# Editing a minibinder against a thioesterase domain-containing protein

Target, a thioesterase domain-containing protein: MAEGEPEDFAAALNDAAIDGWISAMGLRLIRATRDEVEAELDIGPQHRQAYGIVHGGVHAGIVETLASIGAALHALPDGRSVVGLENHTSFLRAVRSGRLRATARPLDRGRRTQIWEGSVYDEEGRLCASGRVRLLVLEPDATLAGQRAGTPG

Starting minibinder: MKKLTKEQRAIAIALALFPGLSEEEIRRAIENGVTTDDPKYRRGLEAVIEIARRLVEEKEARQ

Computed backbone of the complex, before any changes:
Amino acid sequence: MAEGEPEDFAAALNDAAIDGWISAMGLRLIRATRDEVEAELDIGPQHRQAYGIVHGGVHAGIVETLASIGAALHALPDGRSVVGLENHTSFLRAVRSGRLRATARPLDRGRRTQIWEGSVYDEEGRLCASGRVRLLVLEPDATLAGQRAGTPG
Amino acid sequence: MKKLTKEQRAIAIALALFPGLSEEEIRRAIENGVTTDDPKYRRGLEAVIEIARRLVEEKEARQ
Repeated sequence: MAEGEPEDFAAALNDAAIDGWISAMGLRLIRATRDEVEAELDIGPQHRQAYGIVHGGVHAGIVETLASIGAALHALPDGRSVVGLENHTSFLRAVRSGRLRATARPLDRGRRTQIWEGSVYDEEGRLCASGRVRLLVLEPDATLAGQRAGTPG
Repeated sequence: MKKLTKEQRAIAIALALFPGLSEEEIRRAIENGVTTDDPKYRRGLEAVIEIARRLVEEKEARQ
């Protein structure tokens, strides 16, 4: 038991993903802490491009998603949210079928930005994609939604 | 000036995670339990509230 380590939210996040991008991709979180996010995805026809290999956008989407989750888990307790600013993912090896496994870890966590590194592996453990995501860390509003609940203009 | 209570922080986190609900709906769910008619939607909202509470508690434990 890893006492003193960040809490893992993977099970709850999987339950919370009732629709939206995570559900649409078929991504399943294995581990989700503020310091590490891990997931897997079973490759299906919806993931393949015209030549039958996994579309680069799937790899980039996985990297973006894991980075966003990790950054949010780090920032939300302080009342801050995150949005993706830049995703630079390289596609290193074609893969057609089976299960992808991906991980993301922080490289730098500043007050205004975070940089996370993500990697996607095939079932043989070979690196298929690698990327970095820059996220903008947004300051909270001064109070709860009261300032945002103003009358329509 | 004023600091947010634990409950107010949980509400803010839940709103960030589940923006389709109003602050009042989330506050009622936190105070009284989730009452939605759709079982899948109920499970999702309960999970969001659980995440929000655990994140508030995690920060408190580290101080």

All structures and binding outcomes here are computer predictions, not measurements.

## Step 1: Leu17Met

Leu17, in the binder's first helix, rests against target Leu76. What happens with the more flexible methionine?

Prediction: The modelled interface is essentially unchanged, and the starting sequence remains the working design. Met17 still meets Leu76, so a similarly sized hydrophobic side chain seems to serve equally well.

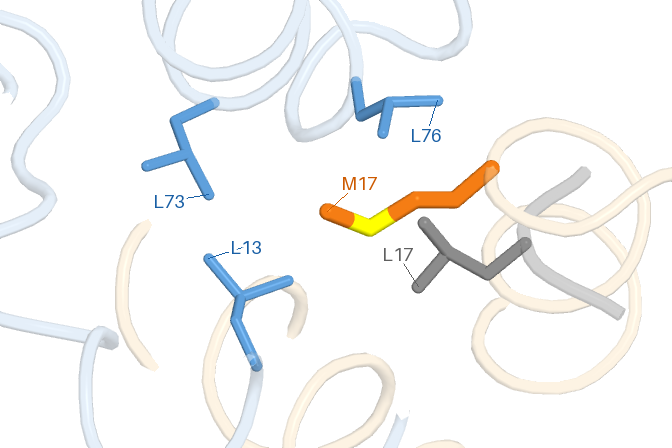
Leu17Met, with the old side chain gray, the new one orange, and target Leu13, Leu73 and Leu76 blue. The close-ups each come from a single predicted structure, whose polar contacts are dashed; the discussion ignores those that don't recur across predictions.

## Step 2: Ala12Lys and Gly20Gln

Binder Ala12, in helix 1, grazes target Leu144, while binder Gly20, in a loop, has no lasting partner. Do longer, polar side chains help?

Prediction: The design is more likely to bind, by the model, and both edits are kept. Lys12 brushes target Asp141, and Gln20 still lacks a steady contact. Charge attraction may contribute, but these sparse contacts explain little, and neither edit can be credited alone.

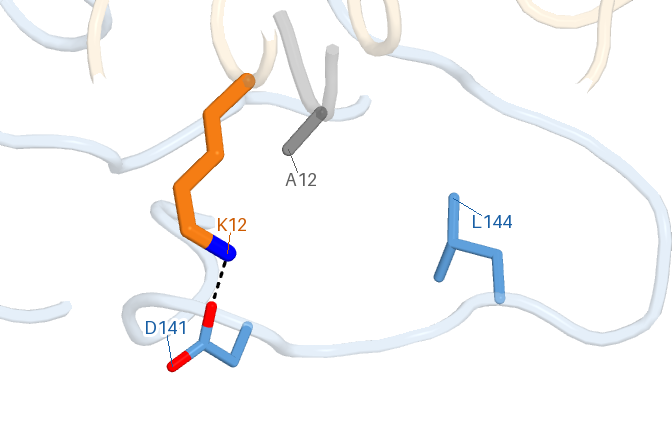
Ala12Lys with target Asp141 and Leu144.

## Step 3: Tyr41Lys and Arg62Leu

In binder helix 3, Tyr41 lightly touches target Ile18, and Arg62 lies against the similarly charged target Arg34. What comes of adding one positive charge and removing another?

Prediction: The modelled interface holds level, so neither edit is adopted. Lys41 just reaches Ile18, and Leu62 only skims Arg34. Relief from repulsion may be offset by lost packing.

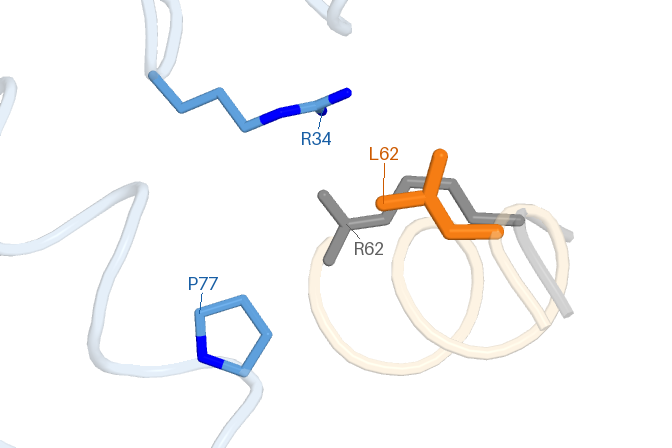
Arg62Leu with target Arg34 and Pro77.

## Step 4: Leu55His

Leu55, in binder helix 3, nestles among target Phe9, Leu73, Leu76 and Pro77. Can histidine take its place?

Prediction: Binding becomes far less likely, by the model, and Leu55 stays. The variant has no reliable placement on the target. A polar ring probably suits this hydrophobic patch poorly.

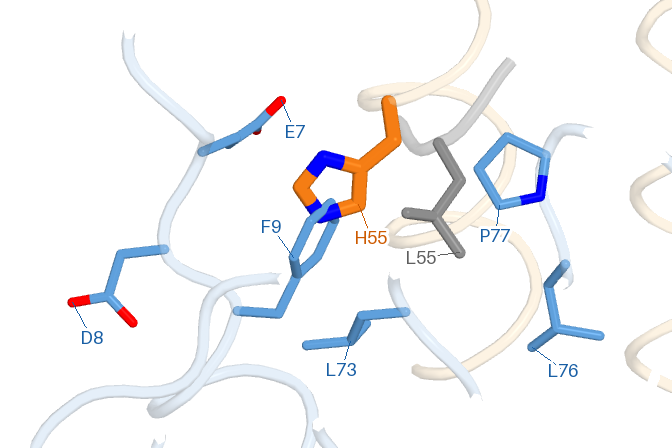
Leu55His laid onto the earlier design's pose, with target Phe9, Leu73, Leu76 and Pro77.

## Step 5: Ile13Tyr and Ile51Ala

Binder Ile13, in helix 1, touches target Leu76, while binder Ile51, in helix 3, sits against target Phe9, Ala12 and Leu13. What if the first grows and the second shrinks?

Prediction: The modelled interface deteriorates sharply, and both edits are dropped. The binder's position becomes uncertain. Tyrosine could crowd its neighbors and alanine could leave a cavity, but their effects cannot be separated.

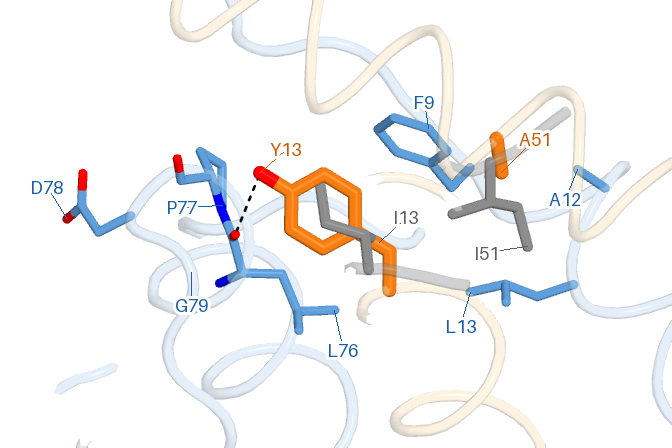
Ile13Tyr and Ile51Ala with target Phe9, Ala12, Leu13 and Leu76.

## Step 6: Leu17Ala and Arg43Leu

Binder Leu17 leans on target Leu76, and binder Arg43, in helix 3, grazes target Asp15. How does trimming one and neutralizing the other play out?

Prediction: By the model, this variant is much less likely to bind, so the working design stands. No dependable bound arrangement emerges. Lost hydrophobic contact, lost charge attraction or both could be responsible.

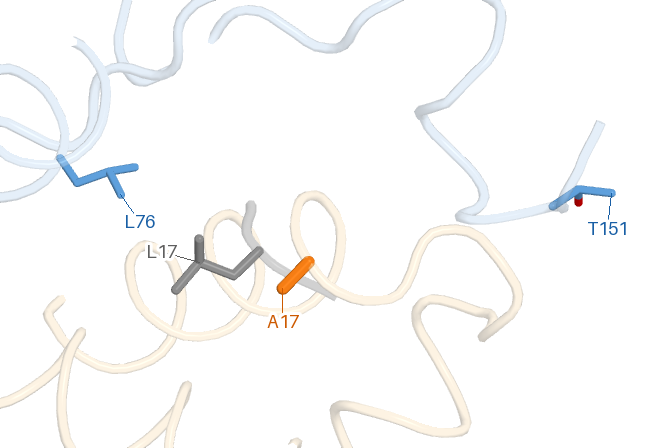
Leu17Ala with target Leu76 and Thr151.

## Step 7: Leu17Phe and Ala47Gly

Binder Leu17 meets target Leu76, while binder Ala47, in helix 3, fits against target Asp15 and Ala16. What follows from adding an aromatic ring and removing a methyl group?

Prediction: The modelled interface deteriorates, and neither edit is retained. The new contacts cannot be read with confidence. Phenylalanine may be too bulky, or glycine may sacrifice packing and loosen the helix.

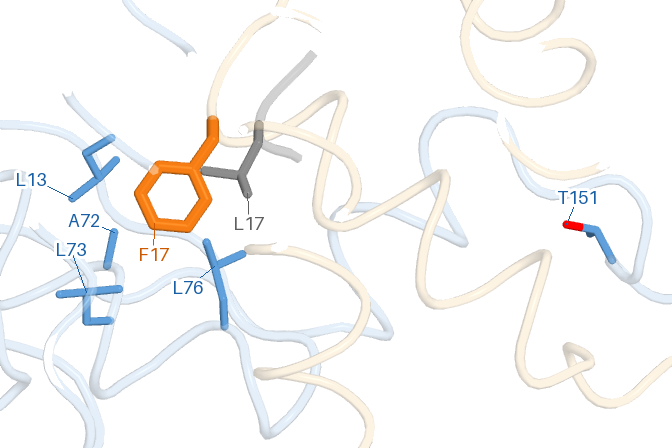
Leu17Phe with target Leu13, Ala72, Leu73 and Leu76.

## Step 8: Ile13Met

Binder Ile13 presses on target Leu76. Will another hydrophobic residue of similar size do the same job?

Prediction: The design is far less likely to bind, by the model, and Ile13 remains. The variant settles into no convincing position. Since methionine is also hydrophobic, isoleucine's branched shape probably matters, either against the target or within the binder's own fold.

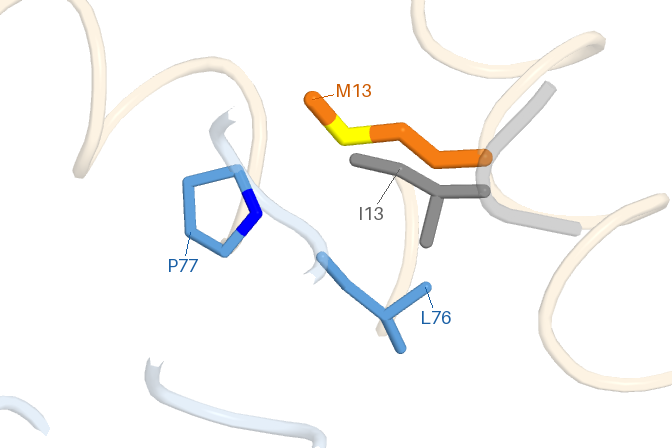
Ile13Met with target Leu76 and Pro77.

## Step 9: Ile13Ala and Leu55Asp

Binder Ile13 and Leu55 share target Leu76, and Leu55 also contacts target Phe9, Leu73 and Pro77. How do a small residue and an acidic one fare here?

Prediction: There is a large deterioration in the modelled interface, and both edits are discarded. No trustworthy complex is predicted. Burying a charge among nonpolar groups is generally costly, and alanine offers less packing, so either edit could be to blame.

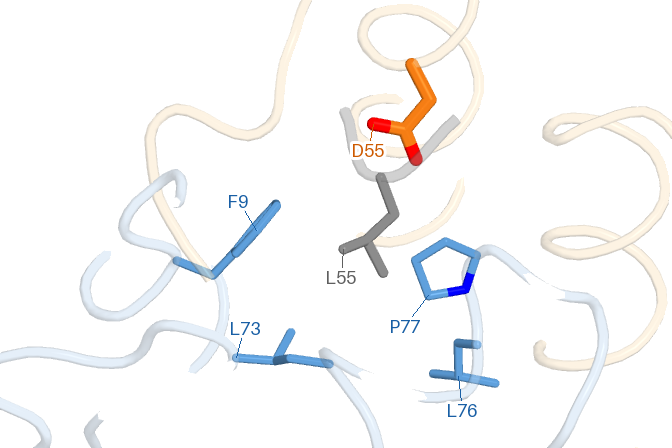
Leu55Asp laid onto the earlier design's pose, with target Phe9, Leu73, Leu76 and Pro77.

## Step 10: Gly44Ala

Gly44, in binder helix 3, makes only glancing contact with target Asp15, Ala16 and Ile18. What does an added methyl group do?

Prediction: The modelled interface improves, and Gly44Ala joins the working design. Ala44 now sits snugly against target Ala16 and Ile18, although binder Arg62 loses its packing with target Arg34. The methyl probably fills a small gap and may also steady the helix.

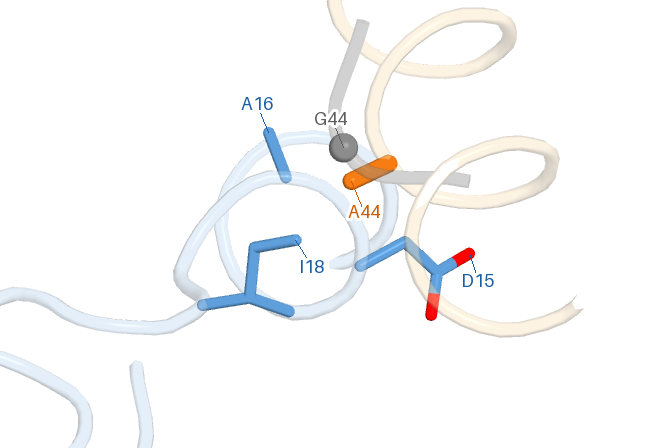
Gly44Ala with target Asp15, Ala16 and Ile18.

## Step 11: Arg43Lys

In the working design, binder Arg43 lies against target Asp15 and forms a salt bridge with it. Does it matter which basic residue sits here?

Prediction: Binding is about as likely as before, by the model, and Arg43 is left in place. Lys43 preserves both the packing and the salt bridge, suggesting that either positive side chain suffices.

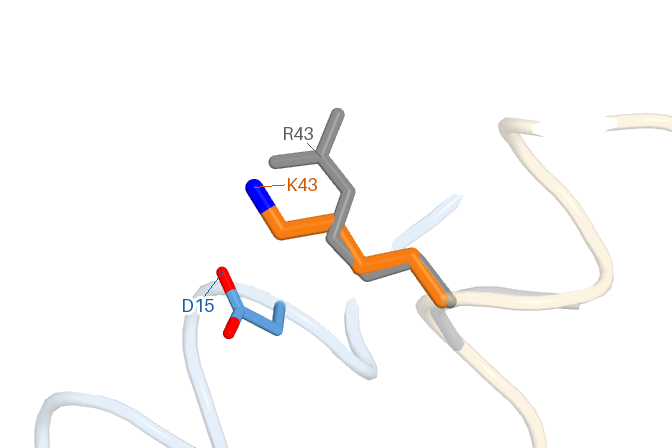
Arg43Lys with target Asp15.

## Step 12: Leu55Tyr

Binder Leu55 occupies the patch formed by target Phe9, Leu73, Leu76 and Pro77. Would a large aromatic side chain suit it?

Prediction: The modelled interface deteriorates severely, so leucine is kept. The binder can no longer be placed with confidence. Tyrosine, histidine and aspartate all change the shape and add polar groups, which suggests that this patch prefers a compact, nonpolar partner.

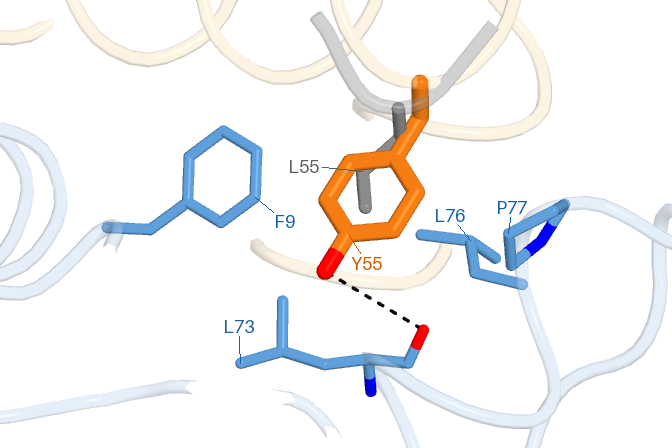
Leu55Tyr with target Phe9, Leu73, Leu76 and Pro77.

## Step 13: Lys59Ile

Lys59, near the end of binder helix 3, rests on target Pro77 and forms a salt bridge with target Asp78. What does a branched hydrophobic residue do there?

Prediction: The model makes binding less likely, and the edit is set aside. Ile59 keeps the Pro77 contact but has no salt bridge. The lost charge need not be the cause, since a rigid, branched side chain may simply fit this edge awkwardly.

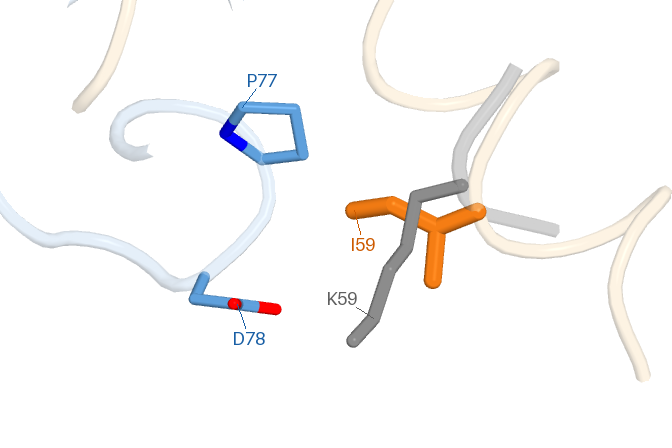
Lys59Ile with target Pro77 and Asp78.

## Step 14: Lys40Arg

Lys40, in binder helix 3, lies along target Ile18. Does arginine change the picture?

Prediction: The modelled interface is no better or worse to speak of, and Lys40 stays. Arg40 gives up the Ile18 packing for a salt bridge with target Asp19, apparently an even trade.

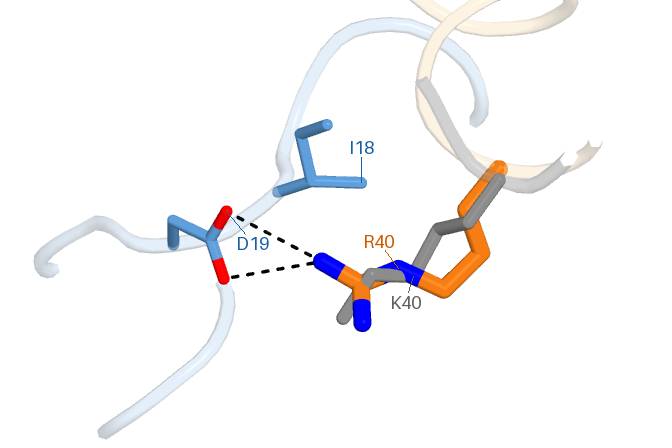
Lys40Arg with target Ile18 and Asp19.

## Step 15: Lys59Gly

Binder Lys59 still touches target Pro77 and pairs with target Asp78. What if its side chain is removed altogether?

Prediction: The design is far more likely to bind, by the model, and Lys59Gly is carried forward. Gly59 hardly reaches Pro77, and the new contacts appear elsewhere. Binder Phe18 settles against target Leu13 and Ala16, and binder Gln20 hydrogen-bonds to the backbone of target Ile18. Meanwhile, binder Arg54 loses its hydrogen bond to the backbone of target Asp8.

Removing bulk may let the binder shift and bring its loop onto the target. That would also fit Lys59Ile, which loses the same salt bridge without freeing the space.

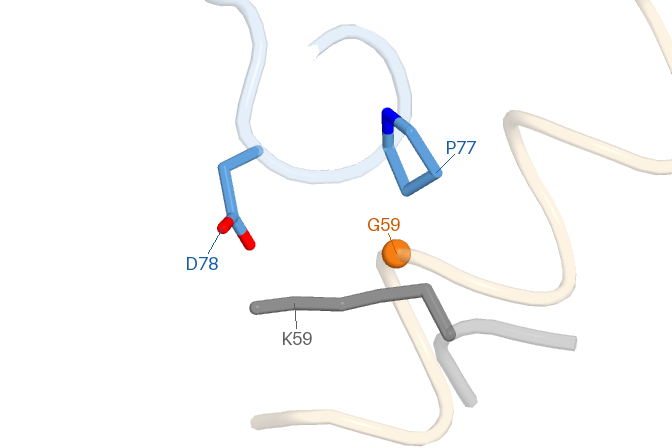
Lys59Gly with target Pro77 and Asp78.

## Step 16: Phe18Leu

Phe18, in the binder's loop, now covers target Leu13 and Ala16. Is the smaller leucine enough?

Prediction: The modelled interface deteriorates, so Phe18 is retained. Leu18 only brushes Ala16. Binder Val48 gains contact with that alanine, but binder Gln20 loses its packing against target Asp19 and Gly20, as does binder Leu21 against target Ile18. The aromatic ring probably anchors the surrounding loop.

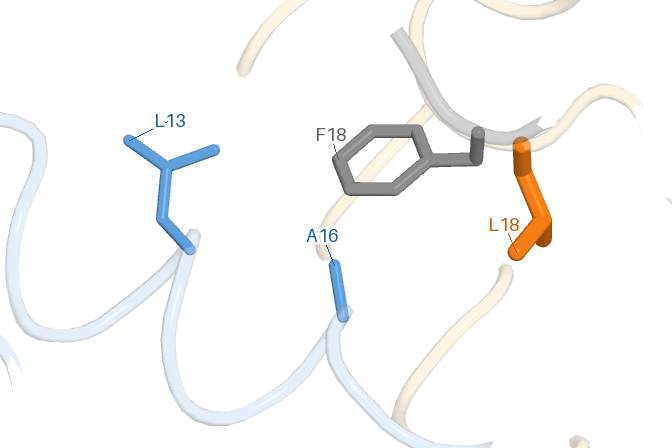
Phe18Leu with target Leu13 and Ala16.

## The resulting design and what the target wants

The best design overall comes from step 15 and carries Ala12Lys, Gly20Gln, Gly44Ala and Lys59Gly. By the model, it is far more likely to bind than the starting design, and its interface is predicted with confidence.

Final sequence: MKKLTKEQRAIKIALALFPQLSEEEIRRAIENGVTTDDPKYRRALEAVIEIARRLVEEGEARQ

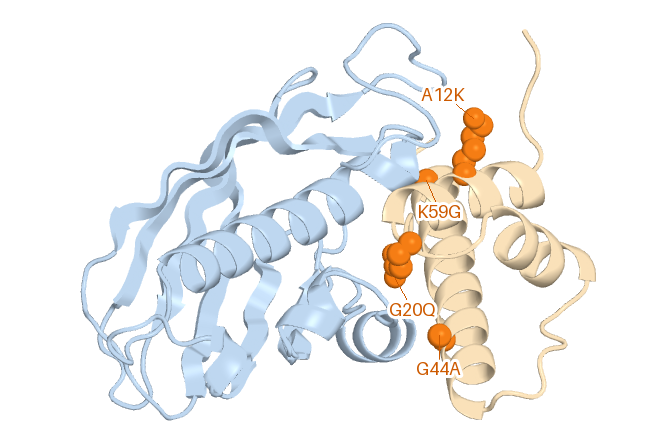
The whole final complex, with the target pale blue, the binder pale orange, and side chains that differ from the start as orange spheres.

The predictions favor a closely fitted hydrophobic center. Binder Leu55 sits among target Phe9, Leu73, Leu76 and Pro77, and binder Ile13 and Leu17 also meet Leu76. Methionine is tolerated at position 17 but not at 13. Binder Ile51 covers target Phe9, Ala12 and Leu13, with binder Ala47 alongside, though neither is edited alone.

Around target Ala16 and Ile18, the predictions prefer alanine to glycine at binder position 44, and phenylalanine to leucine at binder position 18. At binder position 59, glycine is favored over both lysine and isoleucine.

Charged residues line the edges, where binder Lys12, Arg54, Glu58 and Arg62 pair with target Asp141, Glu7, Arg34 and Asp78, respectively. Either lysine or arginine serves at binder positions 40 and 43.

The predictions argue against polar or aromatic replacements for binder Leu55, reshaping Ile13, shrinking Phe18, and keeping a bulky side chain at position 59 for the sake of a salt bridge.